Target, a Bacillus PemK/MazF family toxin: MAKFNQNRSFFRGEVYFVNFPREPKLGKESSRIMEGPHRAVVLFDSTFPRKTVVVLPITSLYSDKNTTKDTISSDVILKRLEYTNLNGNDAIYNNTITRDSFIKVDQIRSVSRNYLERHVGKILEKDMVKVDLQLINVLSLQETIEEIIEQRVEERLLEIVEQQEIENNQD

Starting binder, a nanobody: QVQLAESGGGLVQPGGSLRLSCSASGGTDSIGIMGWYRQAPGKQRELVASINLYDDGSTNYADSVKGRFTISRDNVEKRVYLEMNNLKPEDTAVYYCNALSDYREYWGQGTQVTVSS

The predicted pose of the binder on its target:
Amino acid sequence: MAKFNQNRSFFRGEVYFVNFPREPKLGKESSRIMEGPHRAVVLFDSTFPRKTVVVLPITSLYSDKNTTKDTISSDVILKRLEYTNLNGNDAIYNNTITRDSFIKVDQIRSVSRNYLERHVGKILEKDMVKVDLQLINVLSLQETIEEIIEQRVEERLLEIVEQQEIENNQD
Amino acid sequence: QVQLAESGGGLVQPGGSLRLSCSASGGTDSIGIMGWYRQAPGKQRELVASINLYDDGSTNYADSVKGRFTISRDNVEKRVYLEMNNLKPEDTAVYYCNALSDYREYWGQGTQVTVSS
């Protein structure tokens, strides 16, 4: 599995182990950036000759002492019971996570595709929809999307009015 | 460093039974899934069975072993067992214990299972 990292195909929503590089120390404070090995979900399909991939890290909802970790509003919760005992084509989702976990949507990372180690599984489509919504929030895209929609509506309305004026003047 | 210790392989006749055992030691706190893969001569290594160590013991089995093999766990000691019944010549393979943690995958050294008259 890991032996052909440079040439392997991968698809949006698949989960791999990724060993994230250690961040330089930033003074006295922890950066809270996830480092070291974690599960991570891939955000786009492989294309050649592209050598990078964008991923979101995944972590367990529980600490080593079995206490629940704090989450933030952009985190997407994954429920273990939805990732087991699936049959047929859905078996790819089985065991993607071992216990309740969350995707850190705010920690978008671009890494070399060689960092994709073992393929672990895949995120359910309904959870990827939640990831998409949180990407819009994290990247502050709501207003841009609304403006594009408003411009398209205004352009369409103007086209309708111009067509009616042409038809009226042909009389 | 996680270490996996396997036992229970051997020679058995068709229709017979074997029980494999695997225990994990070393930094095992984050091991969430244990199980067994097998590799027959000339074939790729394939999943046989796995069991989750965190939840109520949810399992997965290869289609070729469903109804004949049963995986179980000891919740206290990070140990799993594979009961193999109604063994067939096509079950002949090296069986490897496998553990999947939050961070990486671990493998045992393998134990030979031979099903032959």

The site included the target's strand residues Phe17, Pro37, His38 and Arg39, helical Arg80, and loop residues Thr84, Asn85, Asn94, Asn95, Thr98, Arg99 and Arg118. Numbering is sequential along each chain, without an antibody scheme. All structures and outcomes here were computed, not measured. Every change was to the nanobody, and each mutant was compared with the parent, the best design up to that point.

The first mutant combined G32L in CDR1 with T59S in CDR2. The old residues only grazed the target's Thr98 and Asn85, respectively. A large loss of binding was predicted, with no reliable model of the complex. Glycine permits backbone shapes that leucine resists, so the loop may have been strained.

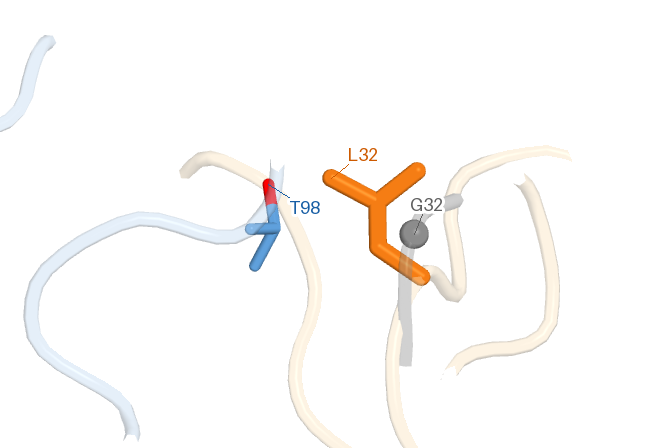
G32L near target Thr98, with the old side chain in gray, the new one in orange and target residues in blue. Dashes in these pictures mark polar contacts in a single prediction; the text follows the consensus of the predictions, so the two can differ.

T59S was next paired with L100K in CDR3, where leucine had rested against the target's Phe17. This was predicted to weaken binding severely, and no convincing pose emerged. Lysine would bring positive charge close to the target's Arg39 and Arg118, a plausible source of repulsion.

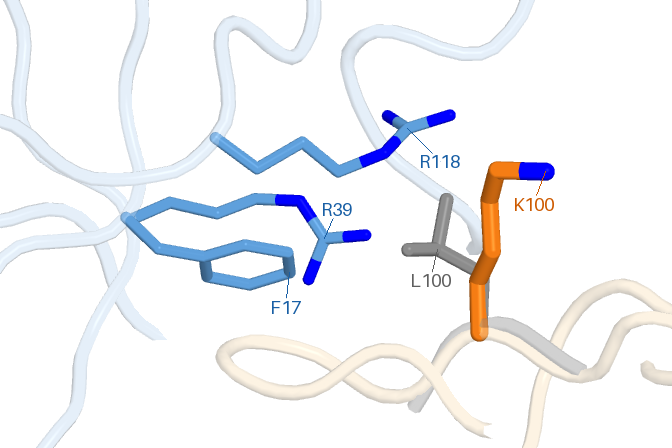
L100K overlaid on the parent's pose, with target Phe17, Arg39 and Arg118.

R104G and E105G altered neighboring CDR3 positions. Arg104 had brushed the target's Phe17, while Glu105 had lain against target Arg118 in a salt bridge. The predicted loss was large and the binding mode unresolved. Glycine cannot form that bridge, and consecutive glycines probably loosened the loop.

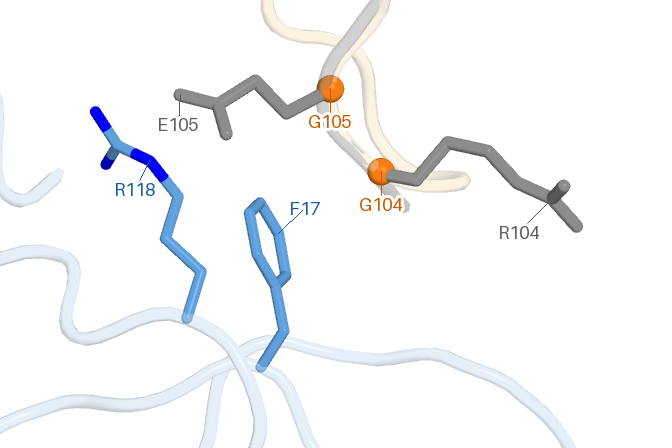
R104G and E105G on the parent's pose, with target Phe17 and Arg118.

Y103E and E105Q replaced the tyrosine lying against target Pro37 and the glutamate paired with target Arg118. The pair was predicted to weaken binding. Glu103 still met Pro37, Gln105 touched Phe17 and Arg118, and the nanobody's Asp102 gained a hydrogen bond to target Thr98. The salt bridge was gone, however, which suggested that a neutral amide was a poor substitute for the charge.

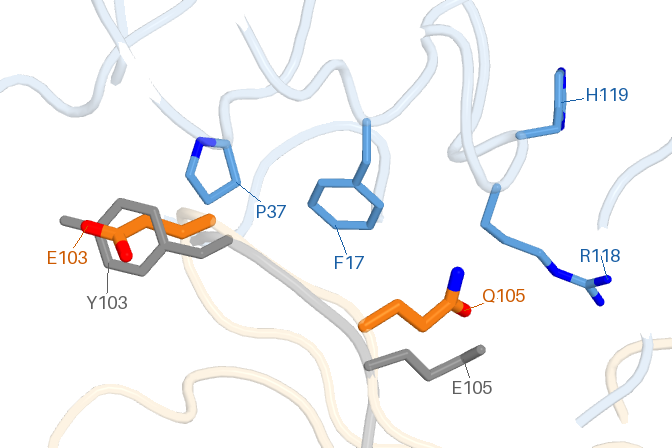
Y103E and E105Q with target Phe17, Pro37 and Arg118.

Another mutant carried S50G, Y54M and S58G in CDR2, plus R104Y. Tyr54 had covered the target's Thr98 and Arg99, and Ser58 had hydrogen-bonded to target Arg80 and touched Thr84. Ser50 and Arg104 had made only glancing contacts. The outcome was a large predicted loss, without a dependable pose. Removing an aromatic ring and a bonding hydroxyl together may have undermined the hold of CDR2.

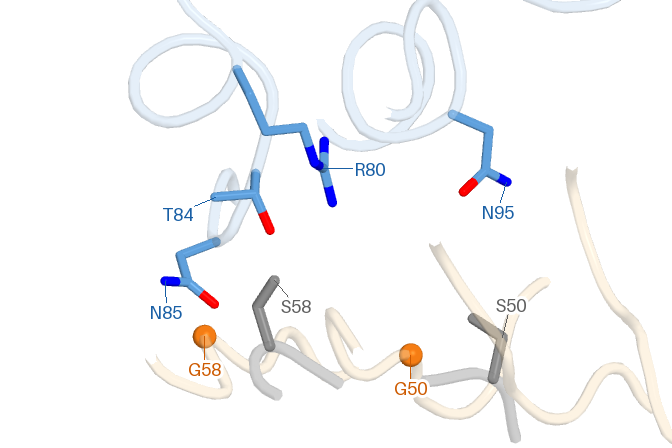
S50G and S58G with target Arg80, Thr84, Asn85 and Asn95.

Y54M then appeared with L100R, replacing the side chains that met the target at Thr98 and Arg99 and at Phe17. Predicted binding fell steeply, and the nanobody could not be placed with confidence. Like lysine, arginine at 100 would face the target's own arginines, though losing the ring at 54 could also have mattered.

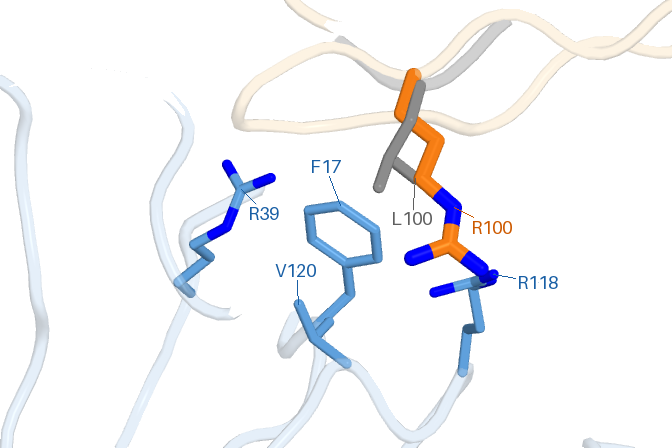
L100R on the parent's pose, with target Phe17, Arg39 and Arg118.

Y54F, S101D, Y103E and R104N came together. Besides the tyrosines on the target's Thr98, Arg99 and Pro37, they replaced Ser101, whose backbone bonded to target Arg39, and Arg104, at the edge of Phe17. The set was predicted to strengthen binding, and this mutant became the parent. Phe54 and Asp101 kept the earlier contacts, Glu103 moved to target His38, and Asn104 settled on Pro37. The nanobody's Asp102 and Glu105 also reached target Ser60 and Phe17, respectively. A more negative CDR3 probably suited this arginine-rich surface, but no single change could be credited.

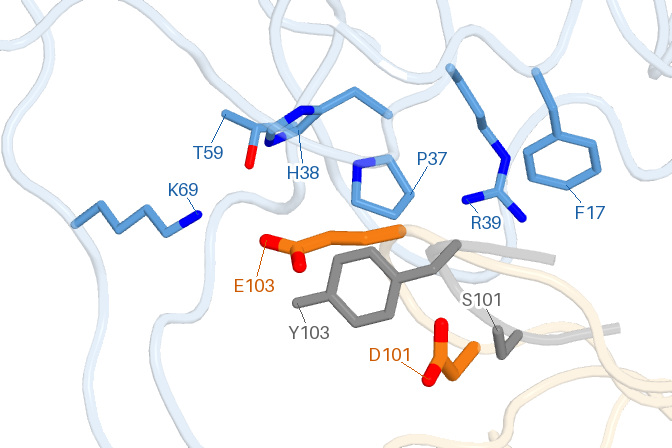
S101D and Y103E with target Pro37, His38, Arg39 and Lys69.

The next mutant combined D29W, I33V, N52E and T59F. Ile33 had sat against the target's Asn95 and Thr98, while Asn52 had leaned on target Arg80 and bonded to the backbone of Thr98. Asp29 and Thr59 had little contact. A large loss was predicted, with no credible complex. Valine may have left a gap, and glutamate lacks asparagine's ability to donate a side-chain hydrogen bond.

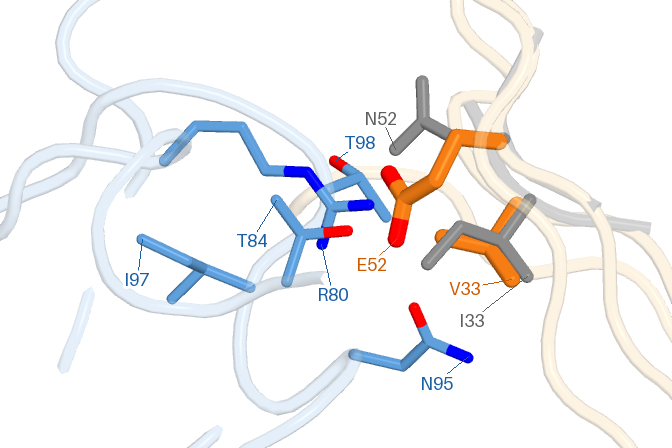
I33V and N52E on the parent's pose, with target Arg80, Asn95 and Thr98.

F54W and E103S changed the ring over target Thr98 and Arg99 and the glutamate beside target His38. Together they were predicted to weaken binding greatly. Trp54 retained only Arg99, and Ser103 shifted to Pro37, bonding to its backbone. The nanobody's Asn60 and Asp102 gained hydrogen bonds to target Asn95 and Thr98, respectively. The contacts hardly explained so large a loss, although giving up negative charge may have contributed.

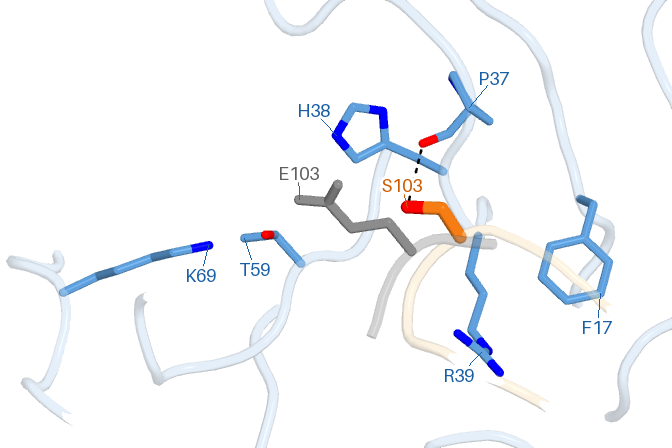
E103S with target Pro37, His38 and Arg39.

G32R, D55L, L100P and N104K spanned all three CDRs. Gly32 had skimmed the target's Thr98, Asp55 had formed a salt bridge with Arg80, Leu100 had touched Phe17, and Asn104 had met Pro37. The predicted loss was again large, and the pose uncertain. The mutant traded an acid for added positive charge against a basic surface, and proline may have distorted CDR3.

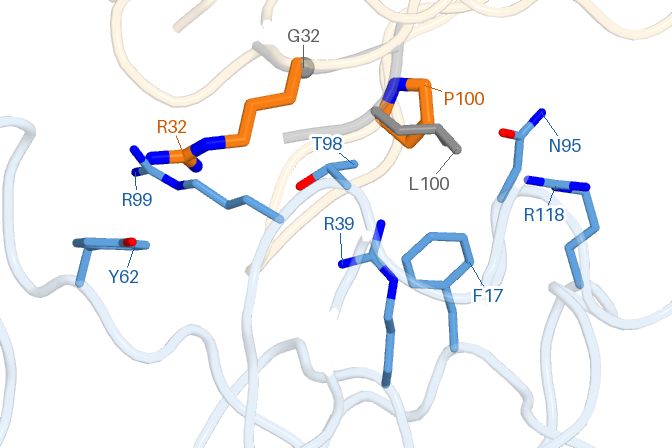
G32R and L100P on the parent's pose, with target Phe17, Arg39, Thr98 and Arg99.

I33K, T59S, N98Y and E105T followed. Ile33 had contacted the target's Asn95 and Thr98, and Glu105 had touched target Met1 and Phe17 while pairing with Arg118. The nanobody's Thr59 and Asn98 were marginal to the interface. Binding was predicted to weaken sharply, with no trustworthy pose. Likely costs were the missing salt bridge and a charge placed where a hydrophobic side chain had fitted.

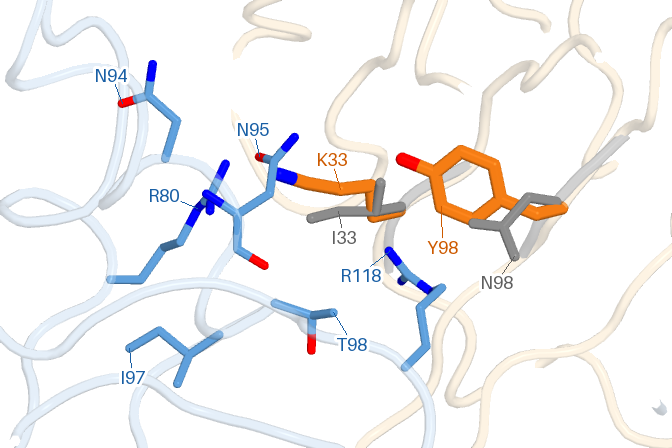
I33K and N98Y on the parent's pose, with target Asn95, Thr98 and Arg118.

N52Y, S58I, N98R and L100V were tested together. Asn52 had engaged the target's Arg80 and Thr98, Ser58 had bonded to Thr84, and Leu100 had met Phe17. The nanobody's Asn98 had just reached target Arg118. This gave a large predicted loss and no well-defined complex. Bulky replacements may have disrupted the hydrogen bonds of CDR2, while the new arginine risked repelling Arg118.

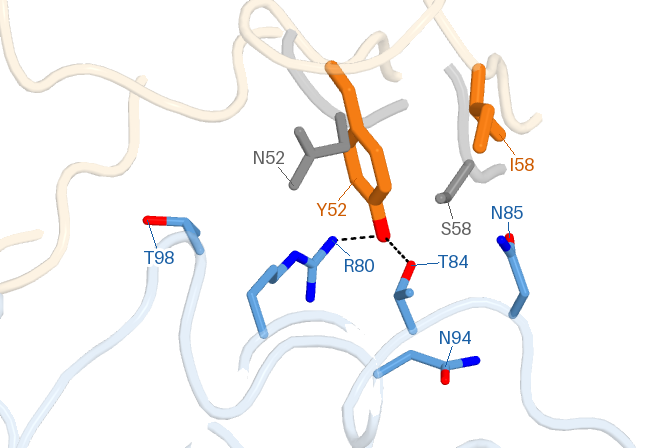
N52Y and S58I with target Arg80, Thr84 and Thr98.

F54W returned alongside D101G. Phe54 had lain on the target's Thr98 and Arg99, and Asp101 had bonded to target Arg39 through its backbone. The result was a predicted gain, and both changes were carried forward. Trp54 covered both Thr98 and Arg99, and Gly101 kept the backbone bond, which needs no side chain. The nanobody's Asn104 left Pro37, but its framework Asn60 gained hydrogen bonds to target Thr84, Asn95 and the backbone of Asn85. Tryptophan's value apparently depended on its context, with glycine perhaps letting the nanobody settle differently.

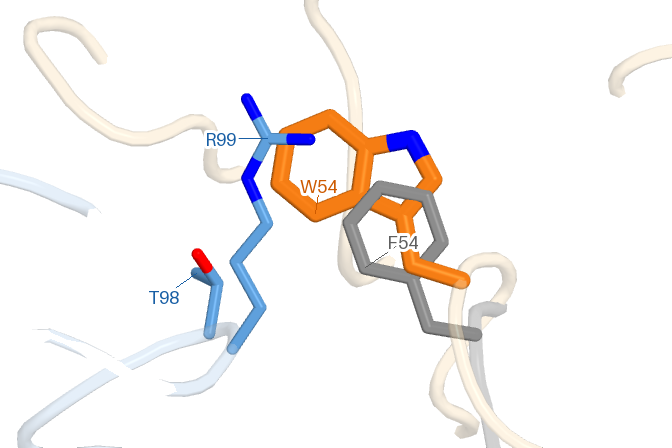
F54W with target Thr98 and Arg99.

S58Q and T59R lengthened neighboring CDR2 side chains. Ser58 had bonded to the target's Arg80 and rested on Thr84, while Thr59 had grazed Thr84 and Asn85. A loss was predicted. Gln58 only brushed Asn85, and Arg59 found no stable partner. The nanobody's Asn52 also lost contact with target Arg80, and its Asn60 lost a bond to Asn94. The longer side chains seemed to unsettle a network suited to a small hydroxyl.

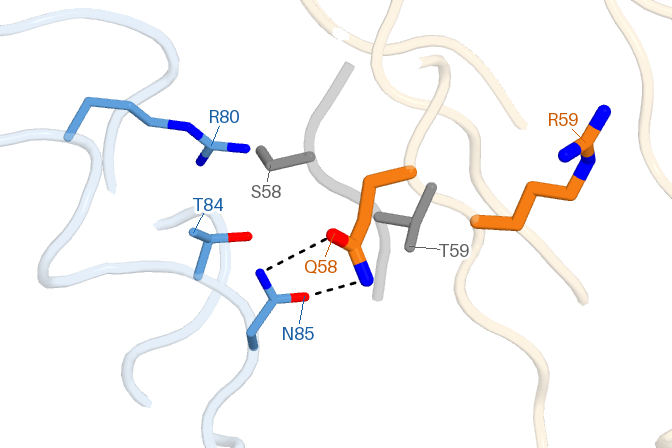
S58Q and T59R with target Arg80, Thr84 and Asn85.

N52D and G101L replaced the asparagine touching target Arg80 and Thr98 and the glycine bonded to target Arg39. They were predicted to weaken binding drastically, leaving no reliable pose. Aspartate might attract Arg80, but its side chain cannot donate a hydrogen bond to the backbone of Thr98. Leucine may also have crowded CDR3.

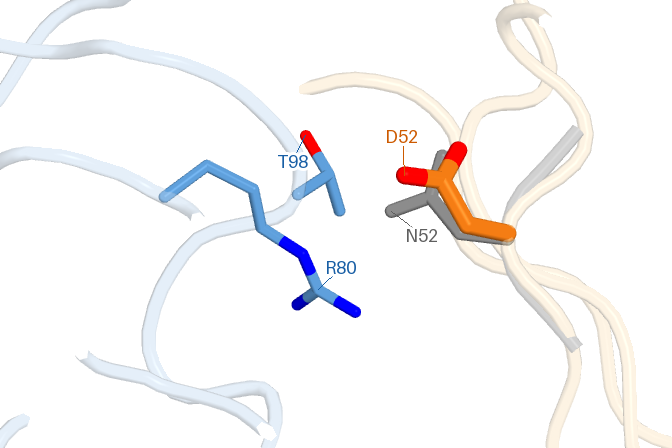
N52D on the parent's pose, with target Arg80 and Thr98.

I33L and L100Q changed two hydrophobic contacts. Ile33 had met the target's Asn95 and Thr98, and Leu100 its Phe17 and Thr98. This mutant was predicted to strengthen binding and became the parent. Leu33 kept the same partners, Gln100 hydrogen-bonded to target Arg39, and the nanobody's framework Trp107 came to rest on target Arg118. Glutamine can accept a bond from arginine without adding positive charge, a plausible advantage, although its effect was not separated from that of I33L.

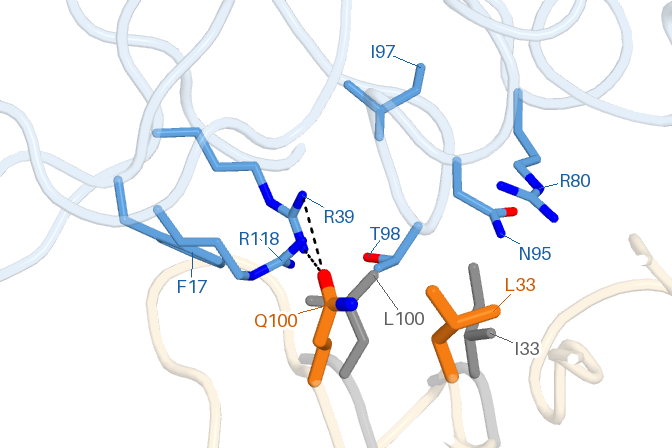
I33L and L100Q with target Phe17, Arg39, Asn95 and Thr98.

N104H and E105W replaced an asparagine on the fringe of target Phe17 and Pro37, and the glutamate that touched Phe17 and paired with target Arg118. The prediction was a loss. His104 stayed peripheral, while Trp105 lay against the target's Arg118 and Val120. The larger surface apparently did not make up for the salt bridge.

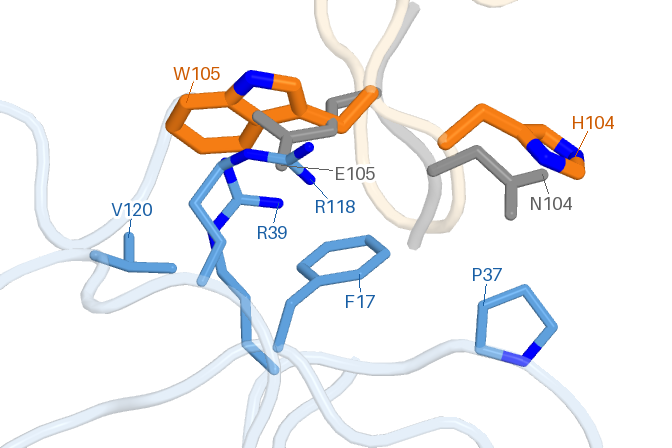
N104H and E105W with target Phe17, Pro37, Arg118 and Val120.

D55S and Q100Y replaced the nanobody's salt bridge partner for target Arg80 and its hydrogen bond partner for target Arg39. A large loss was predicted, and no convincing complex was found. Serine cannot supply the charge, and tyrosine may have been too bulky, so either could have been responsible.

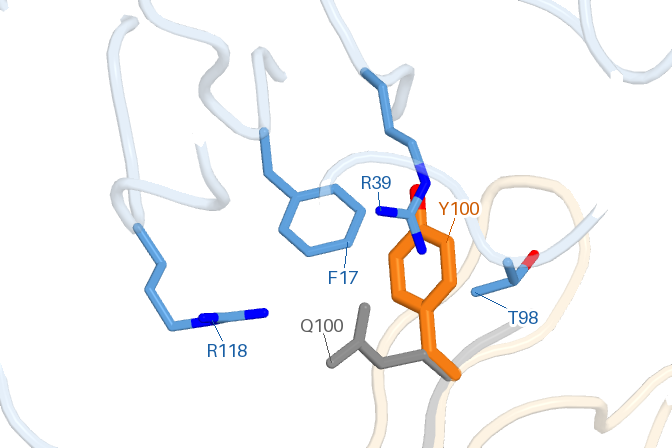
Q100Y on the parent's pose, with target Phe17, Arg39, Thr98 and Arg118.

The best design was therefore the I33L and L100Q mutant, which differed from the start by I33L, Y54W, L100Q, S101G, Y103E and R104N. It had a confidently modelled interface and a large predicted gain over the starting nanobody.

Its sequence: QVQLAESGGGLVQPGGSLRLSCSASGGTDSIGLMGWYRQAPGKQRELVASINLWDDGSTNYADSVKGRFTISRDNVEKRVYLEMNNLKPEDTAVYYCNAQGDENEYWGQGTQVTVSS

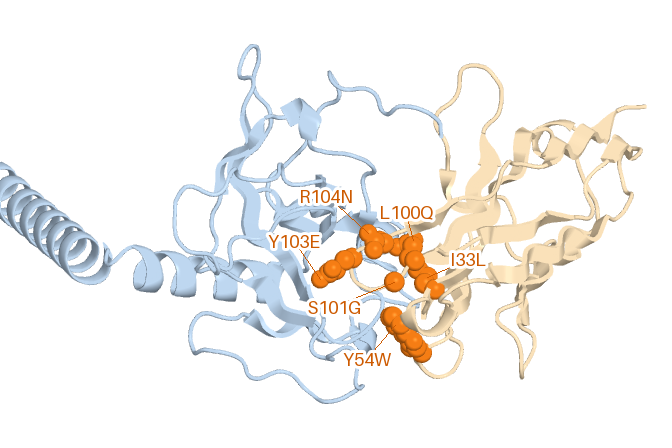
The final complex, with the target in pale blue, the nanobody in pale orange and side chains that differ from the start as orange spheres.

Overall, the predictions favored a binder that answered this target's arginines with acids: Asp55 for target Arg80, Asp102 for Arg99 and Glu105 for Arg118, the last supported by framework Tyr37 and Trp107. Target Arg39 was best met by a neutral amide at binder position 100 and by the backbone of Gly101 and Asp102, with Glu103 nearby on target His38. Around the target's Asn95, Thr98 and Arg99, the models favored a hydrophobic leucine at 33 and an aromatic ring at 54. Small polar side chains at binder positions 50, 52, 58 and 60 served the target surface formed by Arg80, Thr84, Asn94, Asn95 and the Thr98 backbone.

The predictions disfavored mutants that added positive charge near the target's arginines, removed the acid at 55 or 105, replaced Asn52, or put bulk at 32, 58 or 101. Because every mutant carried several changes, these preferences remain inferences from combinations.